Mutating a nanobody against an Activator of Hsp90 ATPase homologue domain

The target is Activator of Hsp90 ATPase homologue 1/2-like C-terminal domain-containing protein.

Target sequence: MARNSGTAGNSGAAGYVPSVSEDAVRKATGRGWSEWFVLLDGAGATEWTHAEMARWLKGEQGASAWWSQMVTVEYERARGLRQVHEKADGFAASASKTLPVAVEELHGWWAEAGRRRRWLAAKGITVRKSTAPKSVRMTWSDGSSVNATFFAKGEGKSQVTVDHEKLADAEAVARMKAEWKEALGRLAELVAGGGKGRAARRAAG

Starting nanobody, numbered sequentially along its chain: QVQLVESGGGLVQAGGSLRLSCAASGSISGIYYMGWYRQAPGKQRELVAAIMYNDLIGYADSVKGRFTLSRDNAKNTVYLQMNSLKPEDTAVYYCNVLTRNNYWGQGTQVTVSS

Predicted complex (target, then binder):
Amino acid sequence: MARNSGTAGNSGAAGYVPSVSEDAVRKATGRGWSEWFVLLDGAGATEWTHAEMARWLKGEQGASAWWSQMVTVEYERARGLRQVHEKADGFAASASKTLPVAVEELHGWWAEAGRRRRWLAAKGITVRKSTAPKSVRMTWSDGSSVNATFFAKGEGKSQVTVDHEKLADAEAVARMKAEWKEALGRLAELVAGGGKGRAARRAAG
Amino acid sequence: QVQLVESGGGLVQAGGSLRLSCAASGSISGIYYMGWYRQAPGKQRELVAAIMYNDLIGYADSVKGRFTLSRDNAKNTVYLQMNSLKPEDTAVYYCNVLTRNNYWGQGTQVTVSS
């Protein structure tokens, strides 16, 4: 039996404002934002993934495909949800590292299979898309998704951020965070050992 | 912080067309959706069309079949093609980008004369 427990009174994080009017959501769904959020709180939705919330809203509460996603998004914003390693379509691990190379060179260490194999031991990786120097998208051997994004950080420095998504569970997240830390460490050693001062002058020439 | 650059509004006769565009720049990681709302004088702001991160598009019933929303992800830009415009489409059209924060453009006037 669901209970409408409005005692806490806060339907959202401090400063939260819904992106869609109360009238619009009520007309489309039959409930206002505070009503939806009380219902989701009562169902324990803060423990669910995005996909689980949207599926429950559509299947159990009769929301349309569009509104089931919209209510989920607004609830996540209102409750400060969406952890770095728990994305809507599975579990996710993130890692970042700043390295003493230009962003174009860092991208090449990820995009070119021969260069990538020198620091990343994993097999069965498919590069699905490479957009130089901004990103490399890869499919891992287990079917999970890796998005590497690259950012220039000034004088001969750049950062890579790895977002490894669609992992099966929290154990896989912990494992992949450790593996990315080690792999990025190996990449950093390769880059540092590869003639760092002179490489920078030659790259500029 | 997110900056929104809107363009394409104006005055048009009924039956005509306009194309709105909105480009988002700045701290734009993690976009949940992008799209357009409108507000006519004396009325509440209403959704016109928006596209979710998973490519699901929502349209207001009053514009289905006449308006088409599209997105260029590489440029973080949405376009609203508005065809067969009617006087009741007259409103200020606001670009909306939702990340962790909710960003609104300054609005562009669309006026449809009979």
């Amino acid at each position: 039996m669901a209970r409408n427990s409005g005692t806490a009174g806060n339907s959202g994080a401090a400063g939260y404002v819904p992106s869609v009017s109360e009238d619009a959501v009520r007309k489309a769904t039959g409930r206002g934002w505070s009503e939806w959020f009380v219902l989701l709180d009562g169902a324990g939705a803060t423990e669910w993934t995005h996909a689980e919330m949207a599926r429950w809203l559509k299947g159990e509460q009769g929301a349309s495909a569009w509104w089931s996603q919209m209510v989920t998004v607004e609830y996540e914003r209102a409750r400060g949800l969406r952890q770095v390693h728990e994305k809507a379509d599975g579990f996710a691990a993130s890692a970042s590292k700043t390295l003493p190379v230009a962003v174009e060179e860092l991208h090449g260490w990820w995009a070119e299979a021969g260069r990538r194999r020198r620091w990343l031991a994993a097999k069965g990786i498919t590069v699905r898309k490479s957009t130089a120097p901004k990103s490399v998208r890869m499919t891992w051997s287990d079917g999970s998704s890796v998005n590497a994004t690259f950012f220039a950080k000034g004088e001969g420095k750049s950062q890579v951020t790895v977002d490894h998504e669609k992992l099966a569970d929290a154990e896989a997240v912990a494992r992949m965070k450790a593996e990315w830390k080690e792999a990025l460490g190996r990449l950093a050693e390769l880059v540092a050992g590869g003639g760092k001062g002179r490489a920078a002058r030659r790259a500029a020439g | 912080q997110v900056q929104l650059v809107e363009s394409g509004g104006g005055l048009v006769q009924a039956g005509g067309s306009l194309r709105l565009s909105c480009a988002a720049s700045g701290s734009i990681s993690g976009i949940y959706y992008m799209g357009w709302y409108r507000q006519a004088p004396g009325k509440q702001r209403e959704l016109v069309a928006a596209i979710m991160y998973n490519d699901l598009i929502g349209y207001a019933d009053s514009v289905k079949g006449r308006f088409t929303l599209s997105r260029d992800n590489a440029k973080n830009t949405v376009y609203l093609q508005m065809n067969s415009l009617k006087p009741e489409d007259t409103a200020v059209y606001y670009c909306n980008v939702l990340t962790r924060n909710n960003y609104w453009g300054q609005g562009t006037q669309v006026t449809v004369s009979s």

All structures here are computed, and every statement about binding is a prediction drawn from a modeled interface rather than a measurement.

1. Problem: Asn54, in the nanobody's CDR2 loop, only grazes the target's Gln69. What follows from mutating Asn54 to Ala? Solution: Predicted affinity is essentially unchanged, and the starting design remains the parent, the best design so far. The variant cannot be placed on the target with confidence, so it says little about what the lost amide contributes.

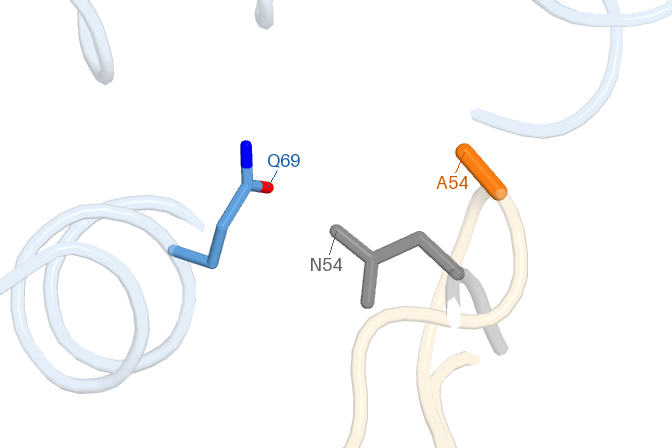
Asn54 to Ala near target Gln69, with the old side chain in gray, the new one in orange and the target in blue. Throughout, dashed lines are the polar contacts of just the one model drawn; the text goes by what most predictions agree on, which may be fewer bonds.

2. Problem: Leu56 in CDR2 rests against Ala65 and Gln69 on a target helix. How does Leu56 to Val fare? Solution: It is predicted to strengthen binding, and the variant becomes the parent. The nanobody shifts, with Val56 lying against target Trp66 and Gln69. Its Asn54 gains a hydrogen bond to Gln69, and its Leu98 reaches target Ser19. The benefit may come from this reseating more than from valine itself.

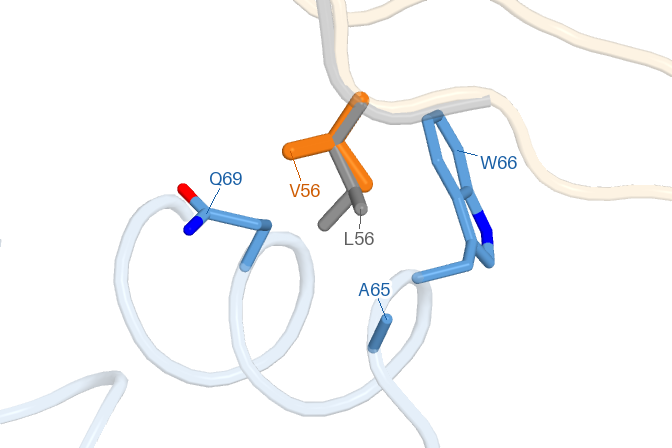
Leu56 to Val beside target Ala65, Trp66 and Gln69, with the old binder laid onto the new pose.

3. Problem: Arg100 in CDR3 makes a backbone hydrogen bond to target Arg77 and leans on target Val84. What does Arg100 to Lys do? Solution: The two designs are about level by the score, so the parent stays. Lys100 keeps the positive charge but only brushes Arg77, which suggests that arginine's contacts add little in this pose.

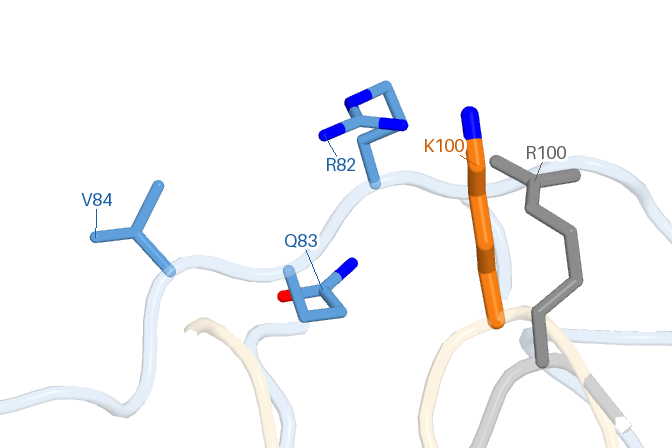
Arg100 to Lys, shown with target Arg82, Gln83 and Val84.

4. Problem: Asn102 in CDR3 sits against Ser19, in a target loop. What happens with Asn102 to Gln, which is one carbon longer? Solution: Predicted affinity rises, and Gln102 is carried forward. In a shifted pose, it still touches Ser19 and now also hydrogen bonds to that residue's backbone. The extra length probably brings the amide within bonding distance.

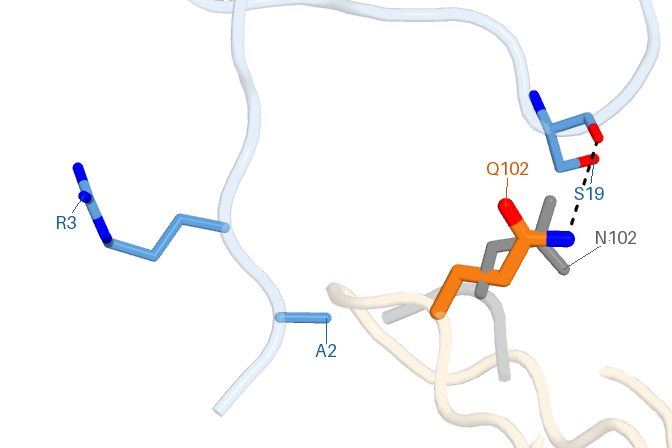
Asn102 to Gln, shown with target Ala2, Arg3 and Ser19.

5. Problem: Met52 in CDR2 lies across the target's Trp66, Gln69 and Val73. What is the effect of Met52 to Phe? Solution: The variant is inferior by the score and is set aside. Phe52 keeps Gln69 and Val73 but loses Trp66. Although the nanobody's Tyr32 gains contact with target Glu76, its Tyr53 and Asn54 lose their hydrogen bonds to target His50 and Gln69, respectively. With these neighbors, a rigid ring may fit less easily than flexible methionine.

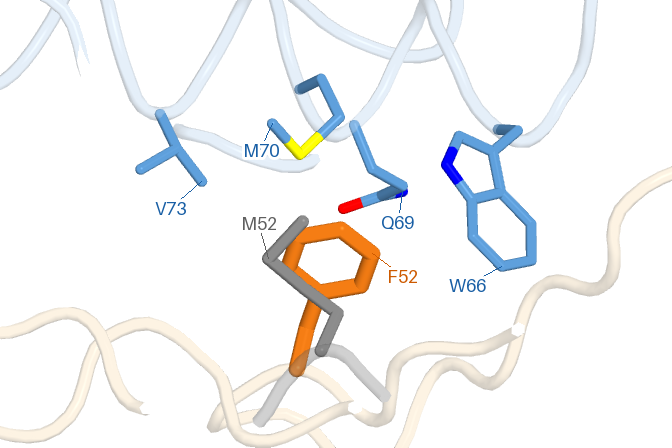
Met52 to Phe beside target Trp66, Gln69, Met70 and Val73.

6. Problem: Ile31 in CDR1 has no steady contact with the target. How does Ile31 to Leu compare with the parent? Solution: It is predicted to weaken binding, so Ile31 stays. Leu31 has no steady contact either, yet the pose moves. The nanobody's Asn54 and Val56 lose target Gln69, and its Leu98 loses target Ser19. No direct contact explains this, though the different branching might alter the shape of CDR1.

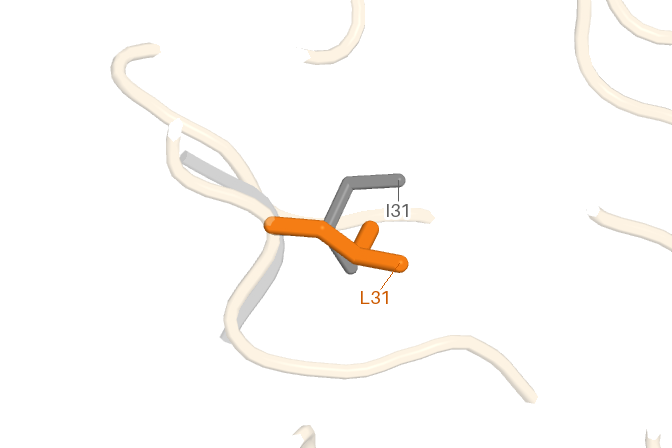
Ile31 to Leu, with the old binder laid onto the new pose and no target residue near enough to draw.

7. Problem: In CDR2, Met52 touches target Trp66, Gln69 and Val73, Val56 touches Ala65, Trp66 and Gln69, and Gly58 just brushes Trp66. In CDR3, the backbone of Arg100 bonds to target Arg77. What comes of combining Met52 to Phe, Val56 to Phe, Gly58 to His and Arg100 to Leu? Solution: Predicted affinity rises, and all four mutations enter the parent. In a new pose, Phe52 spans Trp66, Gln69, Met70 and Val73, Phe56 covers Ala65 and Gln69, and His58 lies against Trp66. Leu100 keeps the backbone bond. The nanobody's Asn54 loses its bond to Gln69, but its Ile31 backbone bonds to target Arg82, and its Tyr32 meets Glu76 and Arg82. The three rings plausibly cover the helix more fully, though no single mutation can take the credit. Phe52 was unfavorable alone, so its value seems to depend on its surroundings.

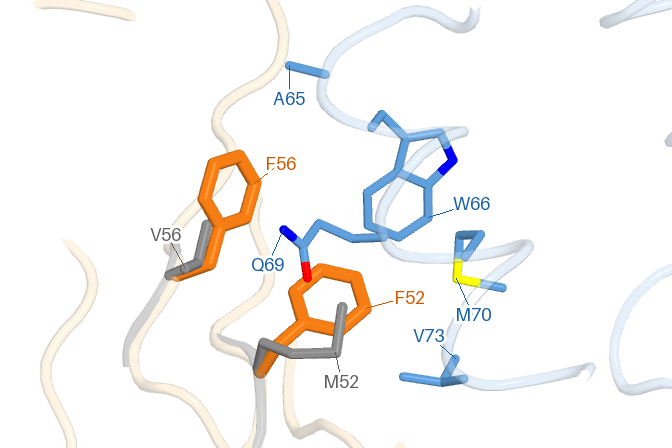
Met52 to Phe and Val56 to Phe along target Ala65, Trp66, Gln69, Met70 and Val73, with the old binder laid onto the new pose.

8. Problem: Leu98 in CDR3 contacts the target's Ser19 and Arg77. What results from Leu98 to Val? Solution: Predicted affinity holds about steady, and the parent keeps Leu98. Val98 reaches the same two residues, while the nanobody's Tyr33 gains a hydrogen bond to Ser19 and contact with target Val73. A smaller aliphatic side chain appears to be enough here.

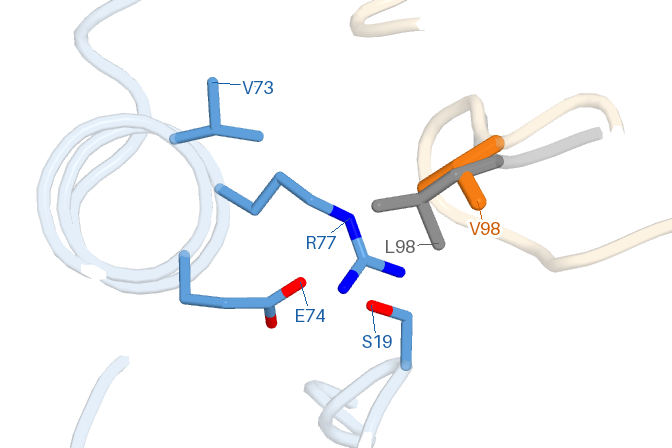
Leu98 to Val, shown with target Ser19, Val73, Glu74 and Arg77.

9. Problem: With Leu98 still against target Ser19 and Arg77, what does Leu98 to Phe do? Solution: Predicted affinity falls sharply, and the mutation is dropped. Phe98 keeps both contacts and adds target Val73, and the nanobody's Tyr33 reaches Trp66. However, its Thr99 loses a backbone hydrogen bond to Arg77, its Gln102 no longer rests on Ser19, and its Tyr32 leaves Glu76. The ring probably crowds a space that suits leucine or valine, displacing its neighbors.

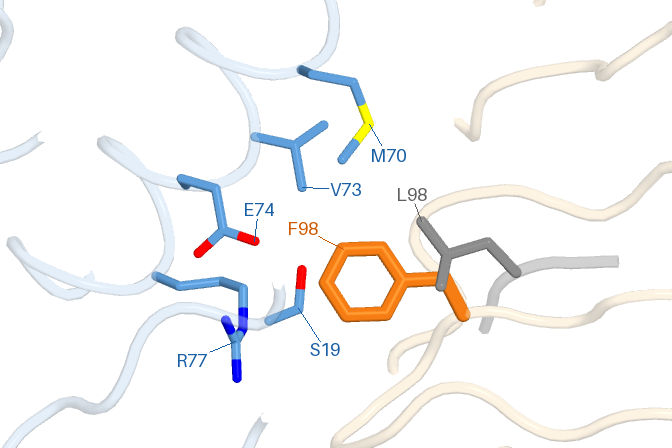
Leu98 to Phe, shown with target Ser19, Met70, Val73, Glu74 and Arg77.

10. Problem: Tyr33 in CDR1 rests on target Met70. How does Tyr33 to Ile fare? Solution: This variant is superior by the score and takes over as the parent. The pose adjusts, and Ile33 touches both Met70 and target Val73, while the nanobody's Tyr32 loses contact with Glu76. A compact, branched hydrocarbon likely matches these two nonpolar helix residues better than a long ring tipped with a hydroxyl.

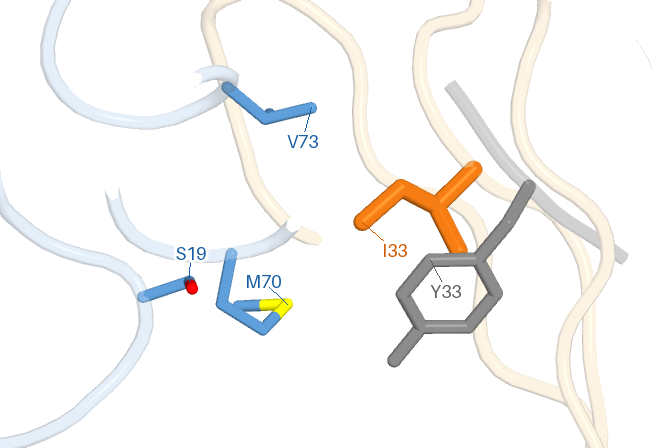
Tyr33 to Ile near target Ser19, Met70 and Val73.

11. Problem: Gln102 in CDR3 lies against target Ser19 and hydrogen bonds to its backbone. What follows from Gln102 to Ser? Solution: The mutation is predicted to weaken binding greatly, so it is not kept. Ser102 only skims Ser19 and Arg77. As the pose shifts, the nanobody's Phe56 gains target Trp66, but its Tyr32 and Tyr53 both come off Arg82. Serine is polar but probably too short to make glutamine's bond.

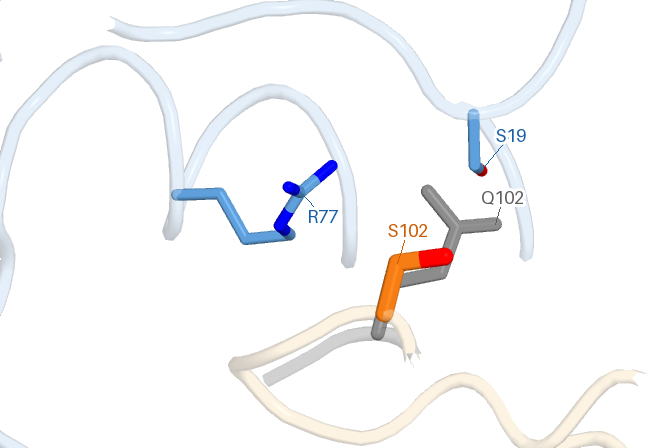
Gln102 to Ser near target Ser19 and Arg77, with the old binder laid onto the new pose.

12. Problem: The parent's Gln102 still touches and bonds to target Ser19. What is the effect of Gln102 to Leu, similar in size but nonpolar? Solution: By the score the variant is far inferior, and Gln102 stays. No reliable pose emerges, so its contacts are unknown. Leucine's side chain cannot hydrogen bond, and together with the asparagine and serine results this suggests that the position needs both reach and a polar tip.

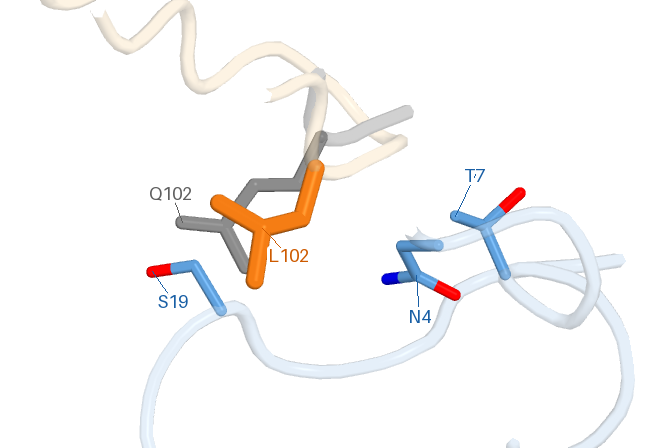
Gln102 to Leu near target Asn4, Thr7 and Ser19, with the variant laid onto the parent's pose.

13. Problem: Tyr53 in CDR2 hydrogen bonds to target His50 and Glu76, and lies against both of them and Arg82. What happens with Tyr53 to Ser? Solution: Predicted affinity falls, and the parent is retained. In a shifted pose, Ser53 makes only a hydrogen bond to Arg82, while the nanobody's Tyr32 regains Glu76. Serine keeps a hydroxyl but apparently cannot replace the ring, which supplies surface and holds its own hydroxyl farther out.

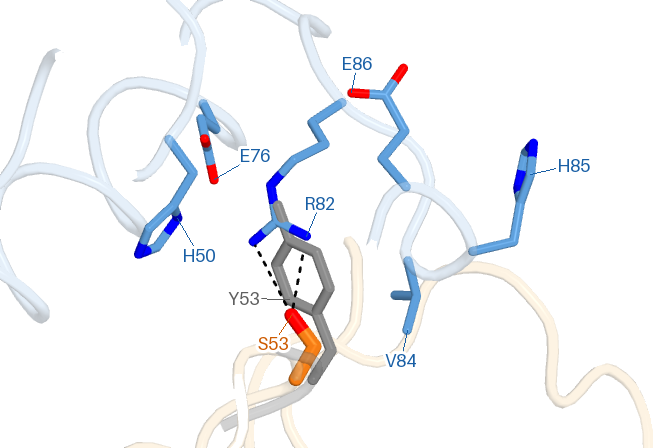
Tyr53 to Ser, shown with target His50, Glu76, Arg82 and Glu86.

14. Problem: Tyr32 in CDR1 lies against the target's Val73, Arg77 and Arg82. What comes of Tyr32 to Arg? Solution: A large drop in affinity is predicted, so Tyr32 stays. Arg32 keeps Val73, forms salt bridges with target Glu76 and Glu86, and bonds to the backbone of target Leu81. But the pose moves: the nanobody's Ile31 loses its backbone bond to Arg82, and its Tyr53 trades packing on Glu76 and Arg82 for Gln83. The salt bridges seem not to repay these losses, and a positive charge may sit poorly near two target arginines.

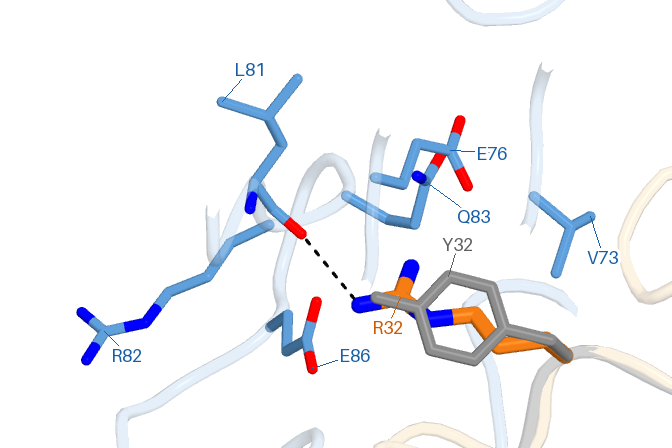
Tyr32 to Arg among target Val73, Glu76, Leu81, Arg82 and Glu86, with the old binder laid onto the new pose.

15. Problem: The nanobody's Ile33 touches target Met70 and Val73, its Tyr53 engages His50, Glu76 and Arg82, its His58 rests on Trp66, and its Leu100 backbone bonds to Arg77. How do Ile33 to Tyr, Tyr53 to Ser, His58 to Gly and Leu100 to Tyr fare together? Solution: The combination is far inferior by the score, and none of it is kept. Tyr33 holds Met70 and bonds to target Ser19 but misses Val73. Ser53 has no steady contact, Gly58 hardly reaches Trp66, and Tyr100 keeps the backbone bond. The shifted pose adds contacts through the nanobody's Tyr37, Leu47 and Phe56, but breaks the bonds from Ile31 to target Arg82 and from Asn54 to target His50. Tyr33 and Ser53 were each less favorable in single comparisons and probably contribute, though the blame cannot be divided.

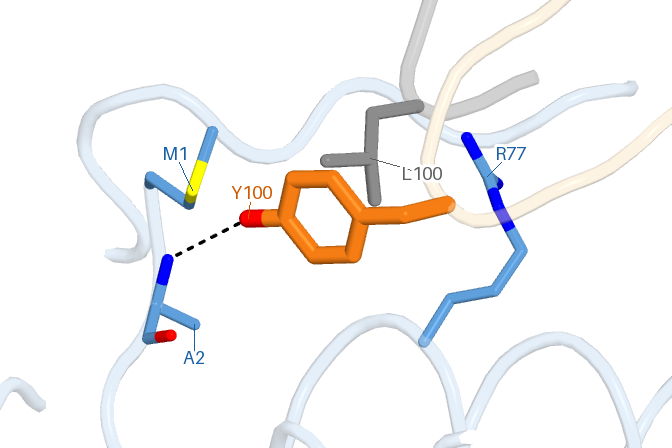
Leu100 to Tyr, shown with target Met1, Ala2 and Arg77.

16. Problem: In CDR1, the Gly30 backbone bonds to target Arg82, and Tyr32 touches Val73, Arg77 and Arg82. In CDR3, the Leu100 backbone bonds to Arg77, which Asn101 only grazes. What results from Gly30 to Ile, Tyr32 to Lys, Leu100 to Val and Asn101 to Pro? Solution: Predicted affinity falls steeply, and the parent stands. The variant has no dependable pose, so any explanation is tentative. Lys32 repeats the exchange of a ring for a positive charge, while removing glycine and adding proline could distort loops that bind through their backbones.

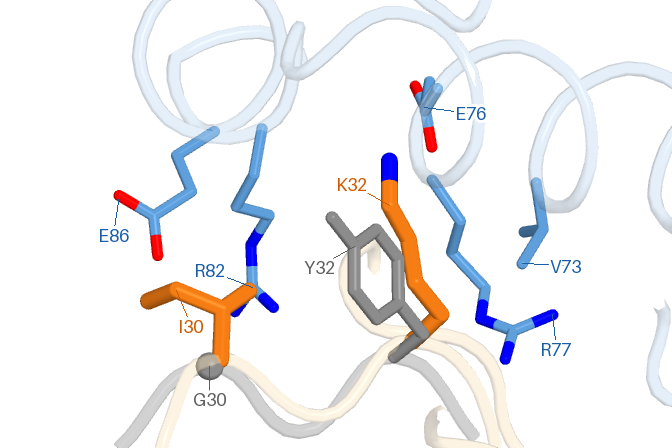
Tyr32 to Lys and Gly30 to Ile near target Val73, Glu76, Arg77, Arg82 and Glu86, with the variant laid onto the parent's pose.

17. Problem: Phe52 in CDR2 spans the target's Trp66, Gln69, Met70 and Val73. What does Phe52 to Leu do? Solution: It is predicted to weaken binding by a wide margin, and Phe52 stays. Leu52 reaches only Trp66 and Gln69. The pose shifts, giving the nanobody's Ile31, Ile33 and Tyr37 new contacts, but Ile31 loses its backbone bond to target Arg82, and Tyr32 leaves Val73 and Arg77. Leucine probably lacks the reach to Val73 that both methionine and phenylalanine offer.

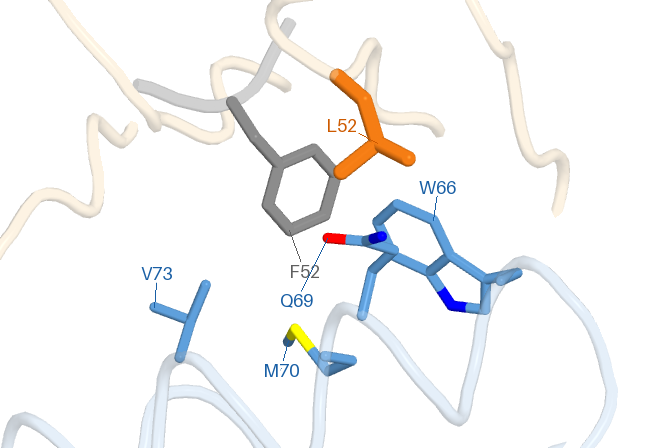
Phe52 to Leu beside target Trp66, Gln69, Met70 and Val73.

The best design overall is variant 10, which has a confidently modeled interface and is predicted to bind far more strongly than the start. It carries Tyr33 to Ile, Met52 to Phe, Leu56 to Phe, Gly58 to His, Arg100 to Leu and Asn102 to Gln.

Final sequence: QVQLVESGGGLVQAGGSLRLSCAASGSISGIYIMGWYRQAPGKQRELVAAIFYNDFIHYADSVKGRFTLSRDNAKNTVYLQMNSLKPEDTAVYYCNVLTLNQYWGQGTQVTVSS

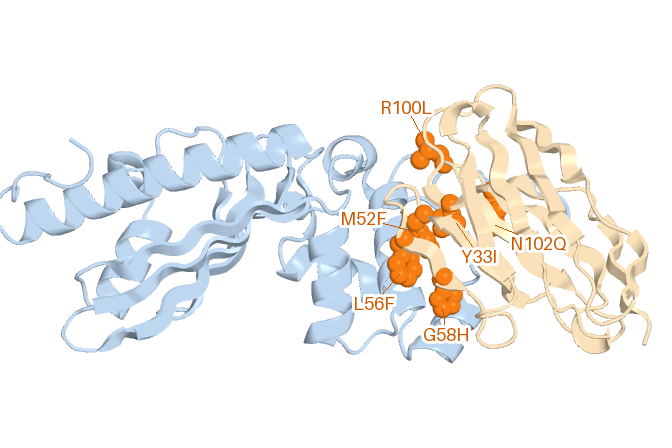
The whole final complex, with the target in pale blue, the binder in pale orange and the side chains that differ from the start as orange spheres.

What does this target want from a binder? The predictions favor nonpolar and aromatic cover for the helix face running from its Ala65 to Val73. The nanobody supplies this with a compact Ile33 and the rings of Phe52, Phe56 and His58, while Leu47 and Ala50 also meet target Trp66. Those three rings are supported as a set, and Phe52 is favored only in that setting.

Around target His50, Glu76, Arg77 and Arg82, the predictions favor tyrosines at nanobody positions 32 and 53, with Asn54 also bonding to His50. Backbone hydrogen bonds run from the nanobody's Gly30 and Ile31 to Arg82, and from its Thr99 and Leu100 to Arg77. Beside target Ser19, position 98 suits leucine or valine, and position 102 suits glutamine's long, polar side chain.

The predictions disfavor a bulky ring at nanobody position 98, a positive charge at 32, serine at 53, leucine at 31 or 52, and a short or nonpolar residue at 102. New contacts, even salt bridges, tend not to help when they cost the backbone bonds to the target's Arg77 and Arg82.